Engineer: Which surface of the target, a tail fiber protein from Enterobacterales, does this minibinder cover?

The target is: MASVITVDFEKWKAQQAAAGKPVVLDEFVFAYVPDLDPALAINRDEKLPAESHIVHRQAVNKTGLASENAVAYSVTLGTEVGHFDFNWIGLINKASGIIGMITHAPTQKKIKTANGLQGNVLTRSFLLEFEGGSQRDRYYDDGGNLAD

The starting binder is: GRYVLRDANGKVVAVFDEDEIDRLFAWLDEFFDLDDDDDPDIEVTVARLDPDGKTITYFLVRDGNRWRIVQ

Analyst: It covers an exposed strand edge and the sheet beside it. The binder's third strand pairs, backbone to backbone, with the target from Thr123 to Glu131, while Trp27 and Phe31 on its helix rest against the target around Lys62, Ala66 and Ala72. All structures and outcomes here are computed predictions, untested by experiment.

Engineer: With that binder as the baseline, what comes of tyrosine in place of Phe32, phenylalanine in place of Ile42 and leucine in place of Phe59?

Analyst: Predicted binding is weaker. Tyr32 adds a hydrogen bond to target Ser125, and Phe42 stays against target Thr123. On the fourth strand, Leu59 keeps target Met1 but loses Ala2, Ser3 and Thr103. That loss may matter, though the mutations cannot be separated.

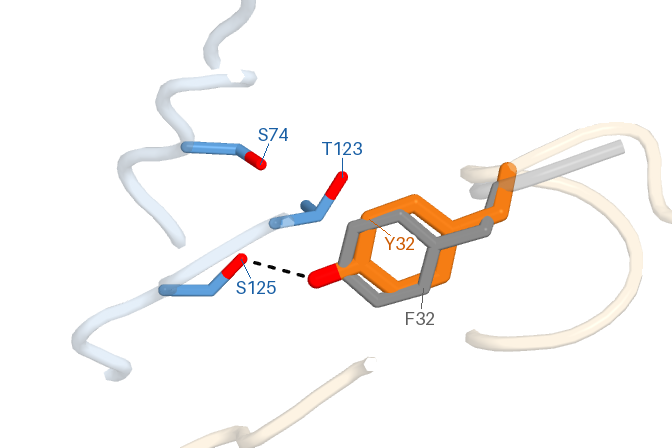
Tyrosine in place of Phe32 near target Thr123 and Ser125, with the old side chain gray, the new orange and target residues blue. Here and below, any dashes link polar atoms that lie close in one sampled model; the text counts only contacts that most of the models share.

Engineer: And isoleucine in place of Val12?

Analyst: Predicted binding is essentially unchanged, so the baseline stands. This loop position loses its contact with target Tyr140, which apparently contributes little.

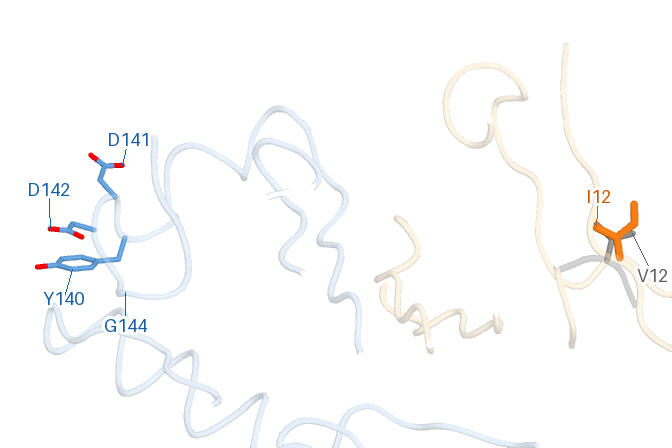
Isoleucine in place of Val12, with target Tyr140 and Gly144.

Engineer: What about threonine in place of Val4, leucine in place of Phe31 and methionine in place of Phe32?

Analyst: This mutant is predicted to bind far more weakly. Position 4 hardly reaches the target either way. Leu31 keeps the backbone hydrogen bond to target Lys62 but loses the packing against Lys62, Thr63, Ala72 and Ser74, while Met32 slips off target Thr123. The two rings probably cover this patch better than the aliphatic pair.

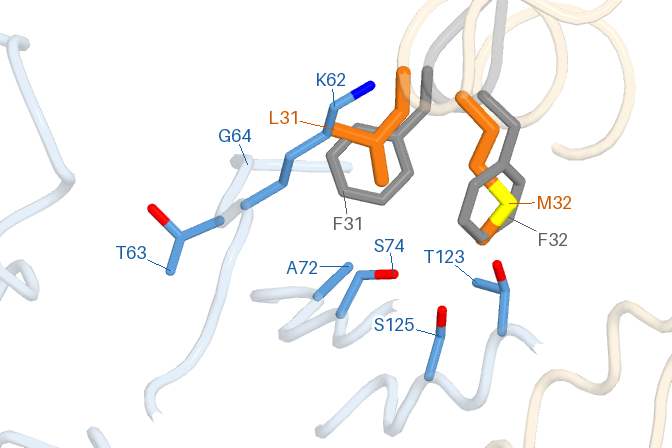
Leucine in place of Phe31 and methionine in place of Phe32, with target Lys62, Ala72 and Thr123.

Engineer: How does leucine in place of Phe16 fare?

Analyst: Predicted binding is stronger, and this becomes the baseline. Neither side chain on the second strand holds a contact with the target. Binder Thr45 trades a hydrogen bond with target Thr103 for packing against Met101, but it does so in both weaker mutants too, so the contacts do not explain the gain.

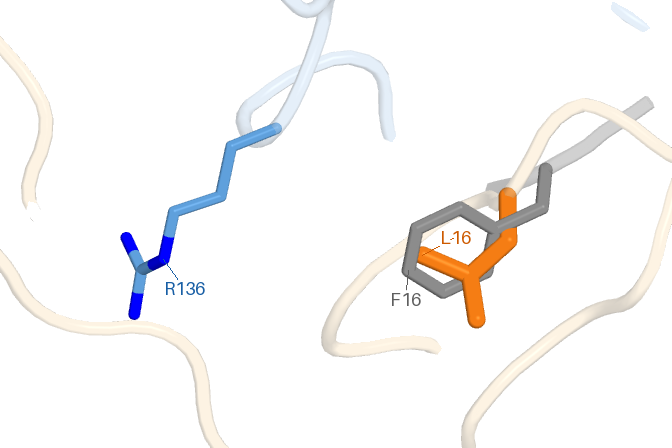
Leucine in place of Phe16, with target Arg136.

Engineer: And glutamate in place of Arg2, tyrosine in place of Glu20 and valine in place of Thr55?

Analyst: Predicted binding stays about level, so none is kept. Position 2 remains off the target. Unlike the glutamate, Tyr20 reaches from the helix to hydrogen-bond with target Glu129 and lie against Gly133 and Ser134. Val55 meets target Ile5, and new backbone bonds form to the target's tail, all without evident benefit.

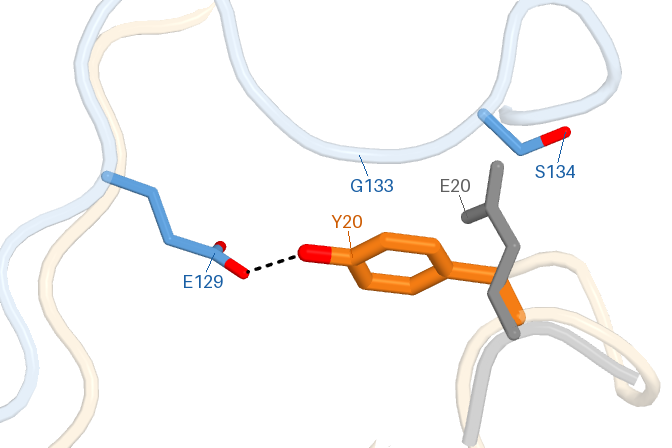
Tyrosine in place of Glu20, with target Glu129, Gly133 and Ser134.

Engineer: What of serine in place of Asp17, histidine in place of Thr45 and valine in place of Thr55?

Analyst: Predicted binding is again similar, and the baseline stays. His45 preserves the strand pairing and the contact with target Phe126, exchanging target Met101 for Met1 and Thr103. Position 17 makes no lasting contact, and Val55 only grazes the target.

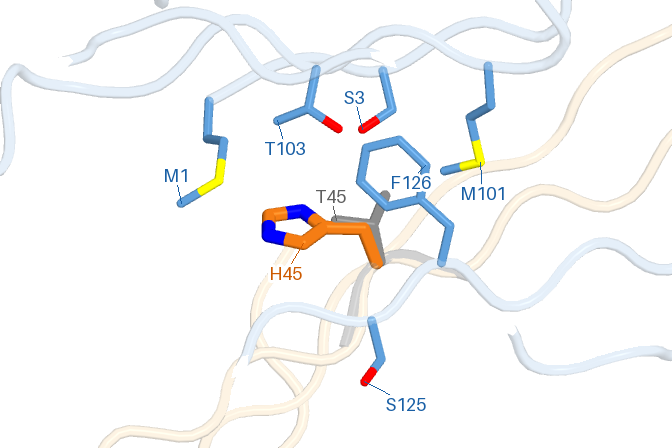
Histidine in place of Thr45, with target Met1, Thr103 and Phe126.

Engineer: And arginine in place of Leu24?

Analyst: That weakens predicted binding. The leucine brushes target Ala66 and Leu127, whereas the arginine only skims Glu129. Along the helix, binder Trp27 loses target Gly64 and Leu65, hydrogen bond included, and meets Leu127. A long, charged side chain beside this nonpolar patch may unseat the tryptophan.

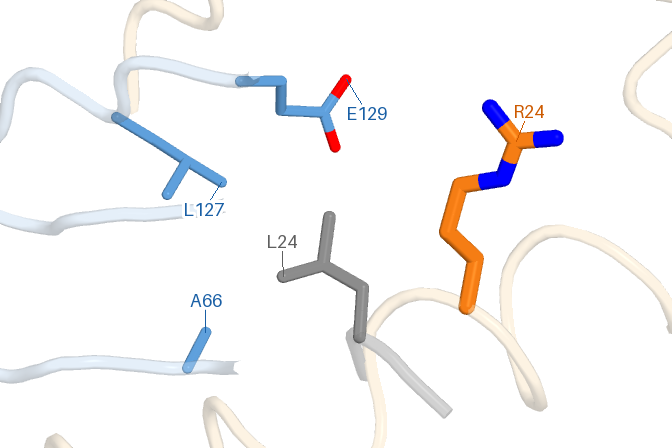
Arginine in place of Leu24, with target Ala66, Leu127 and Glu129.

Engineer: What does glutamine in place of Arg2 do?

Analyst: It leaves predicted binding much as it is, and is not kept. Neither residue engages the target consistently, so the positive charge seems dispensable.

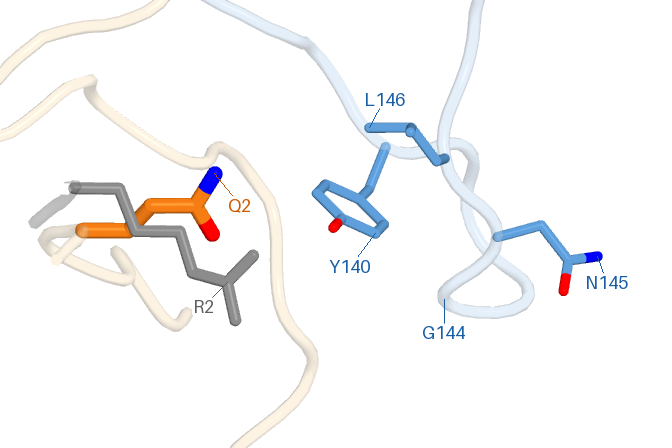
Glutamine in place of Arg2, with target Tyr140 and Leu146.

Engineer: And glutamate in place of Arg2, alone?

Analyst: Predicted binding is comparable, so arginine stays. Glu2 gains a salt bridge to target Arg138, but such a peripheral pair may barely repay the cost of shedding water.

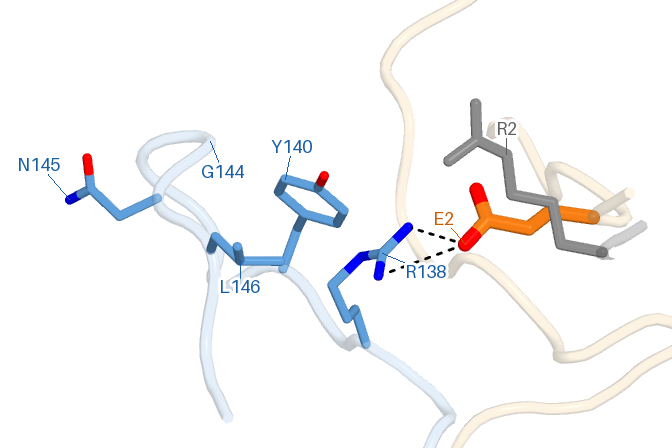
Glutamate in place of Arg2, with target Arg138 and Tyr140.

Engineer: What about serine in place of Asp17, tyrosine in place of Glu20 and histidine in place of Thr45?

Analyst: Together they strengthen predicted binding, and all enter the baseline. Tyr20 leans on target Glu129 and hydrogen-bonds to it, His45 spans target Met1, Thr103 and Phe126, and Ser17 stays clear. A hydrogen-bond donor plausibly suits Glu129 better than another acid. Yet each mutation also appears in a mutant with no gain, so the benefit seems to depend on the combination.

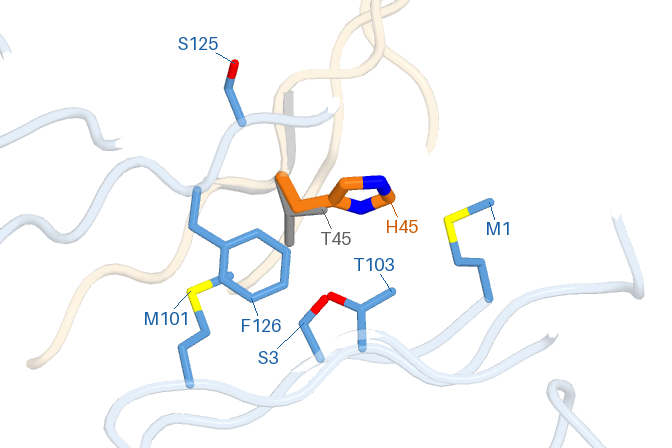
Histidine in place of Thr45, with target Met1, Met101, Thr103 and Phe126.

Engineer: And valine in place of Thr55, serine in place of Thr57 and threonine in place of Phe59?

Analyst: Predicted binding is stronger, making this mutant the baseline. Along the fourth strand, Val55 settles against target Arg44, which now hydrogen-bonds to the backbone of binder Gly53. Ser57 adds a hydrogen bond to the backbone of target Ser3. Thr59 retains target Met1, the phenylalanine's only remaining partner. Small side chains may let this strand fit more closely, though no single mutation can be credited.

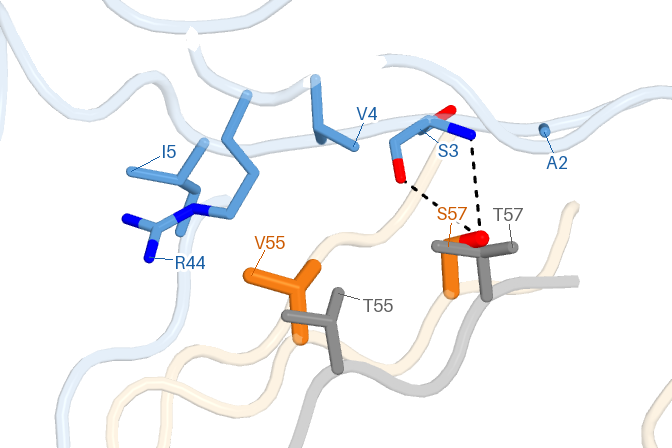
Valine in place of Thr55 and serine in place of Thr57, with target Ser3, Ile5 and Arg44.

Engineer: How about glutamine in place of Glu43?

Analyst: Predicted binding hardly moves, and glutamate stays. The salt bridge to target Arg124 and the hydrogen bond to Gln108 disappear, but strand pairing and packing against Arg124 survive. Those appear to matter more than the charge.

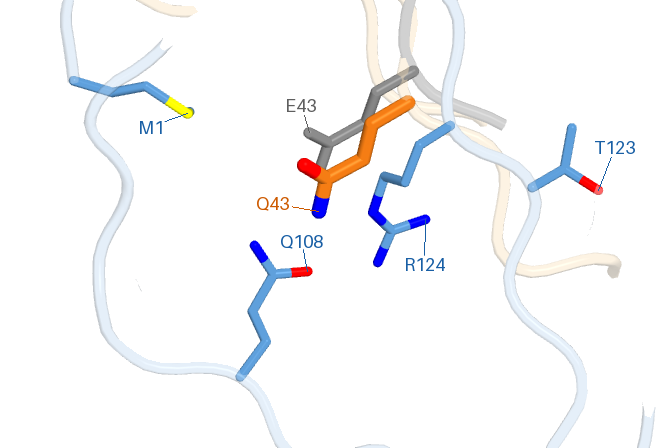
Glutamine in place of Glu43, with target Gln108 and Arg124.

Engineer: And leucine in place of Val13, valine in place of Ile42 and glycine in place of Gln71?

Analyst: The prediction is weaker binding. Position 13 is still off the target, Val42 still meets target Thr123, and position 71 still grazes target Met1. The contacts offer no clear reason.

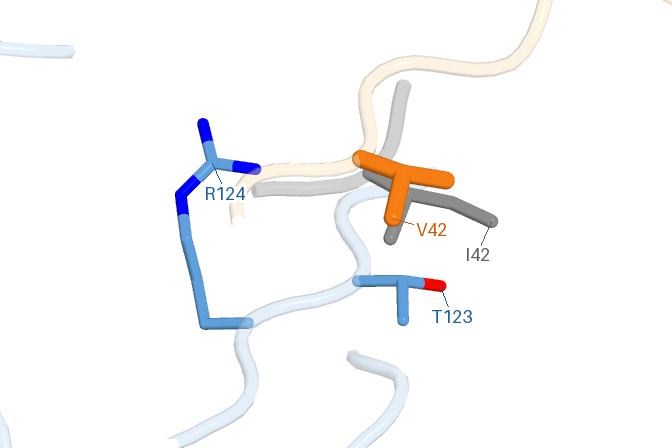
Valine in place of Ile42, with target Thr123 and Arg124.

Engineer: What follows from histidine in place of Arg2, methionine in place of Asp41 and methionine in place of Val70?

Analyst: Predicted binding weakens. Asp41, just before the third strand, rests on target Leu122, bonds through its backbone to Thr123 and Arg124, and forms a salt bridge with Arg124. Met41 merely brushes that arginine. His2 makes no lasting contact and Met70 packs more closely against target Met1, so fraying at position 41 is the likeliest cause, though it is not isolated.

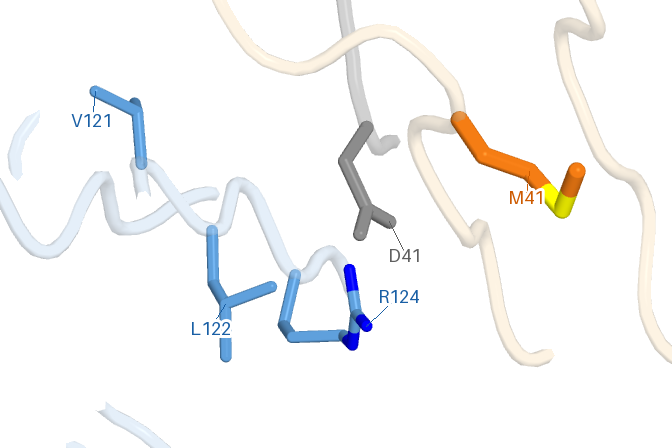
Methionine in place of Asp41, with target Val121, Leu122 and Arg124.

Engineer: And methionine in place of Phe31, tryptophan in place of Glu43 and proline in place of Asp50?

Analyst: Predicted binding is about equal, so the baseline holds. Met31 loses target Gly64 and Ser74 but, unlike the earlier leucine, still covers Lys62, Thr63 and Ala72. Trp43 gives up the salt bridge while lying against target Met1, Gln108 and Arg124, and Pro50 meets target Glu131. Gains and losses may cancel.

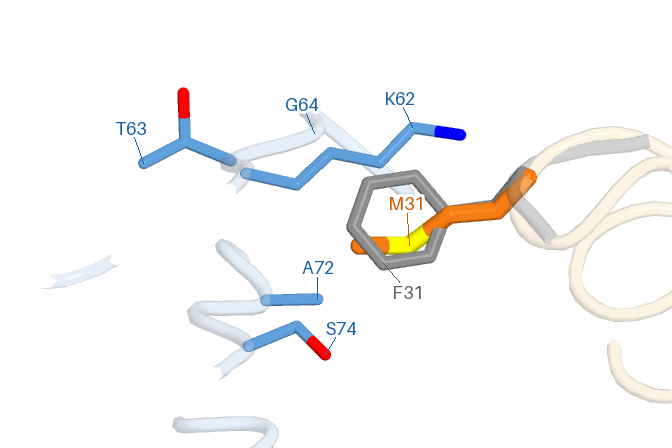
Methionine in place of Phe31, with target Lys62, Thr63 and Ala72.

Engineer: What about lysine in place of Arg2, glycine in place of Ala14 and alanine in place of Asp50?

Analyst: There is little difference in predicted binding, and none is kept. Positions 2 and 14 stay off the target, and Ala50 skims target Glu131 much as the aspartate does.

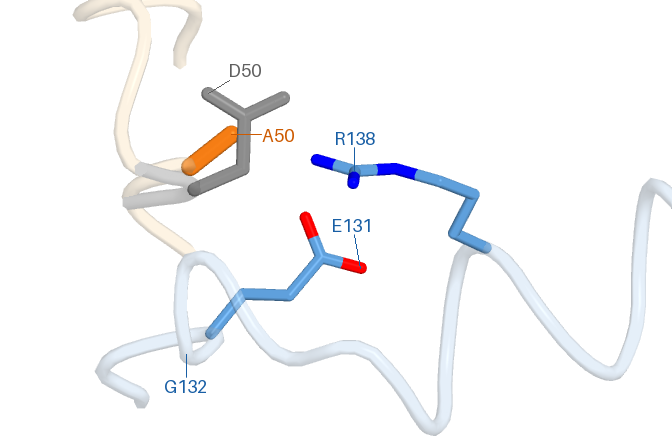
Alanine in place of Asp50, with target Glu131 and Gly132.

Engineer: And isoleucine in place of Val12 on this baseline?

Analyst: Predicted binding holds steady, so valine remains. Here the valine has no lasting contact and the isoleucine reaches target Gly144, suggesting again that the target's tail offers little.

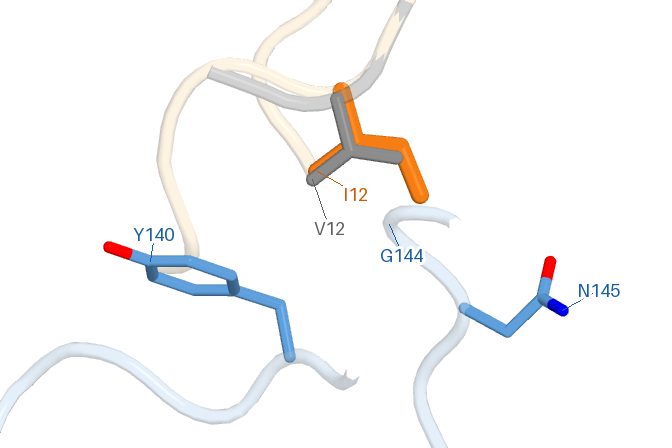
Isoleucine in place of Val12, with target Tyr140, Gly144 and Asn145.

Engineer: What of methionine in place of Val12, glutamine in place of Arg48 and arginine in place of Leu49?

Analyst: Predicted binding is weaker, and the binder shifts on the target. Met12 reaches target Tyr140, while Gln48 replaces a salt bridge to target Glu129 with a hydrogen bond. Arg49 gains a salt bridge to target Glu10 but loses Ile5 and sits near the positive Arg44. Repulsion and lost nonpolar packing may contribute, as may the change at position 48.

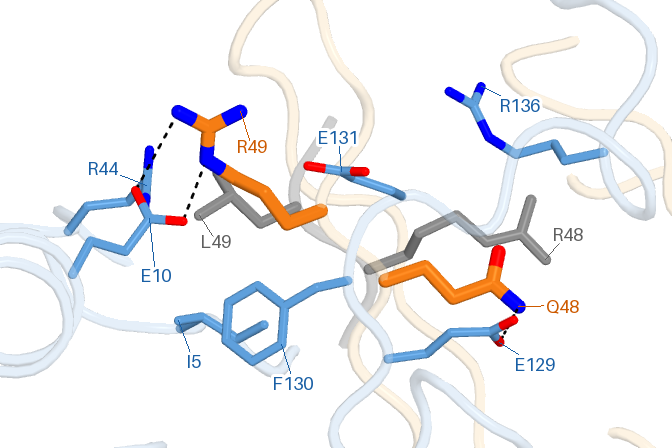
Arginine in place of Leu49 and glutamine in place of Arg48, with target Ile5, Glu10, Arg44 and Glu129.

Engineer: Which design is best overall?

Analyst: The baseline carrying Leu16, Ser17, Tyr20, His45, Val55, Ser57 and Thr59. Its predicted binding is far stronger than the starting binder's, and its interface is modelled with confidence.

Its sequence is: GRYVLRDANGKVVAVLSEDYIDRLFAWLDEFFDLDDDDDPDIEVHVARLDPDGKVISYTLVRDGNRWRIVQ

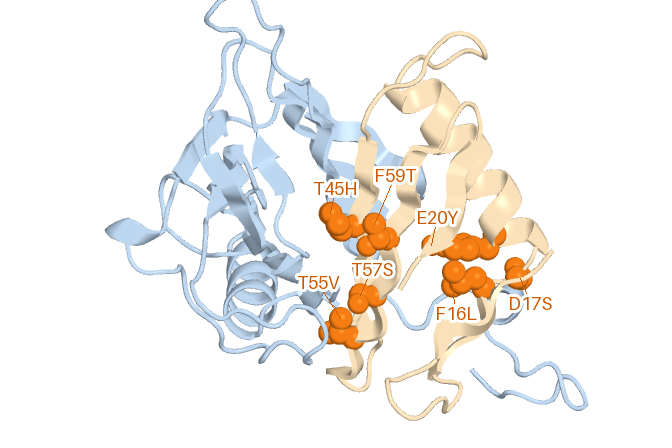
The whole final complex, with the target pale blue, the binder pale orange and side chains that differ from the start as orange spheres.

Engineer: So what does this target want from a binder?

Analyst: The predictions favor unbroken backbone pairing from binder Asp41 to Leu49 along target Thr123 to Glu131. They favor keeping aspartate at 41 beside target Arg124, arginine at 48 against target Glu129 and nonpolar leucine at 49 against target Ile5 and Phe130. Position 43 can do without its charge.

On the binder's helix, they favor aromatic Trp27, Phe31 and Phe32 over the target's sheet, although methionine at 31 is tolerated in one combination. Gains come from the polar rings Tyr20 and His45 together with Ser17, from small residues at 55, 57 and 59 as a group, and from Leu16 away from the interface.

They argue against arginine at 24 and, less certainly because other mutations accompany them, against arginine at 49, methionine at 41 or removing both rings at 31 and 32. Extra contacts with the target's tail bring no evident gain in predicted binding.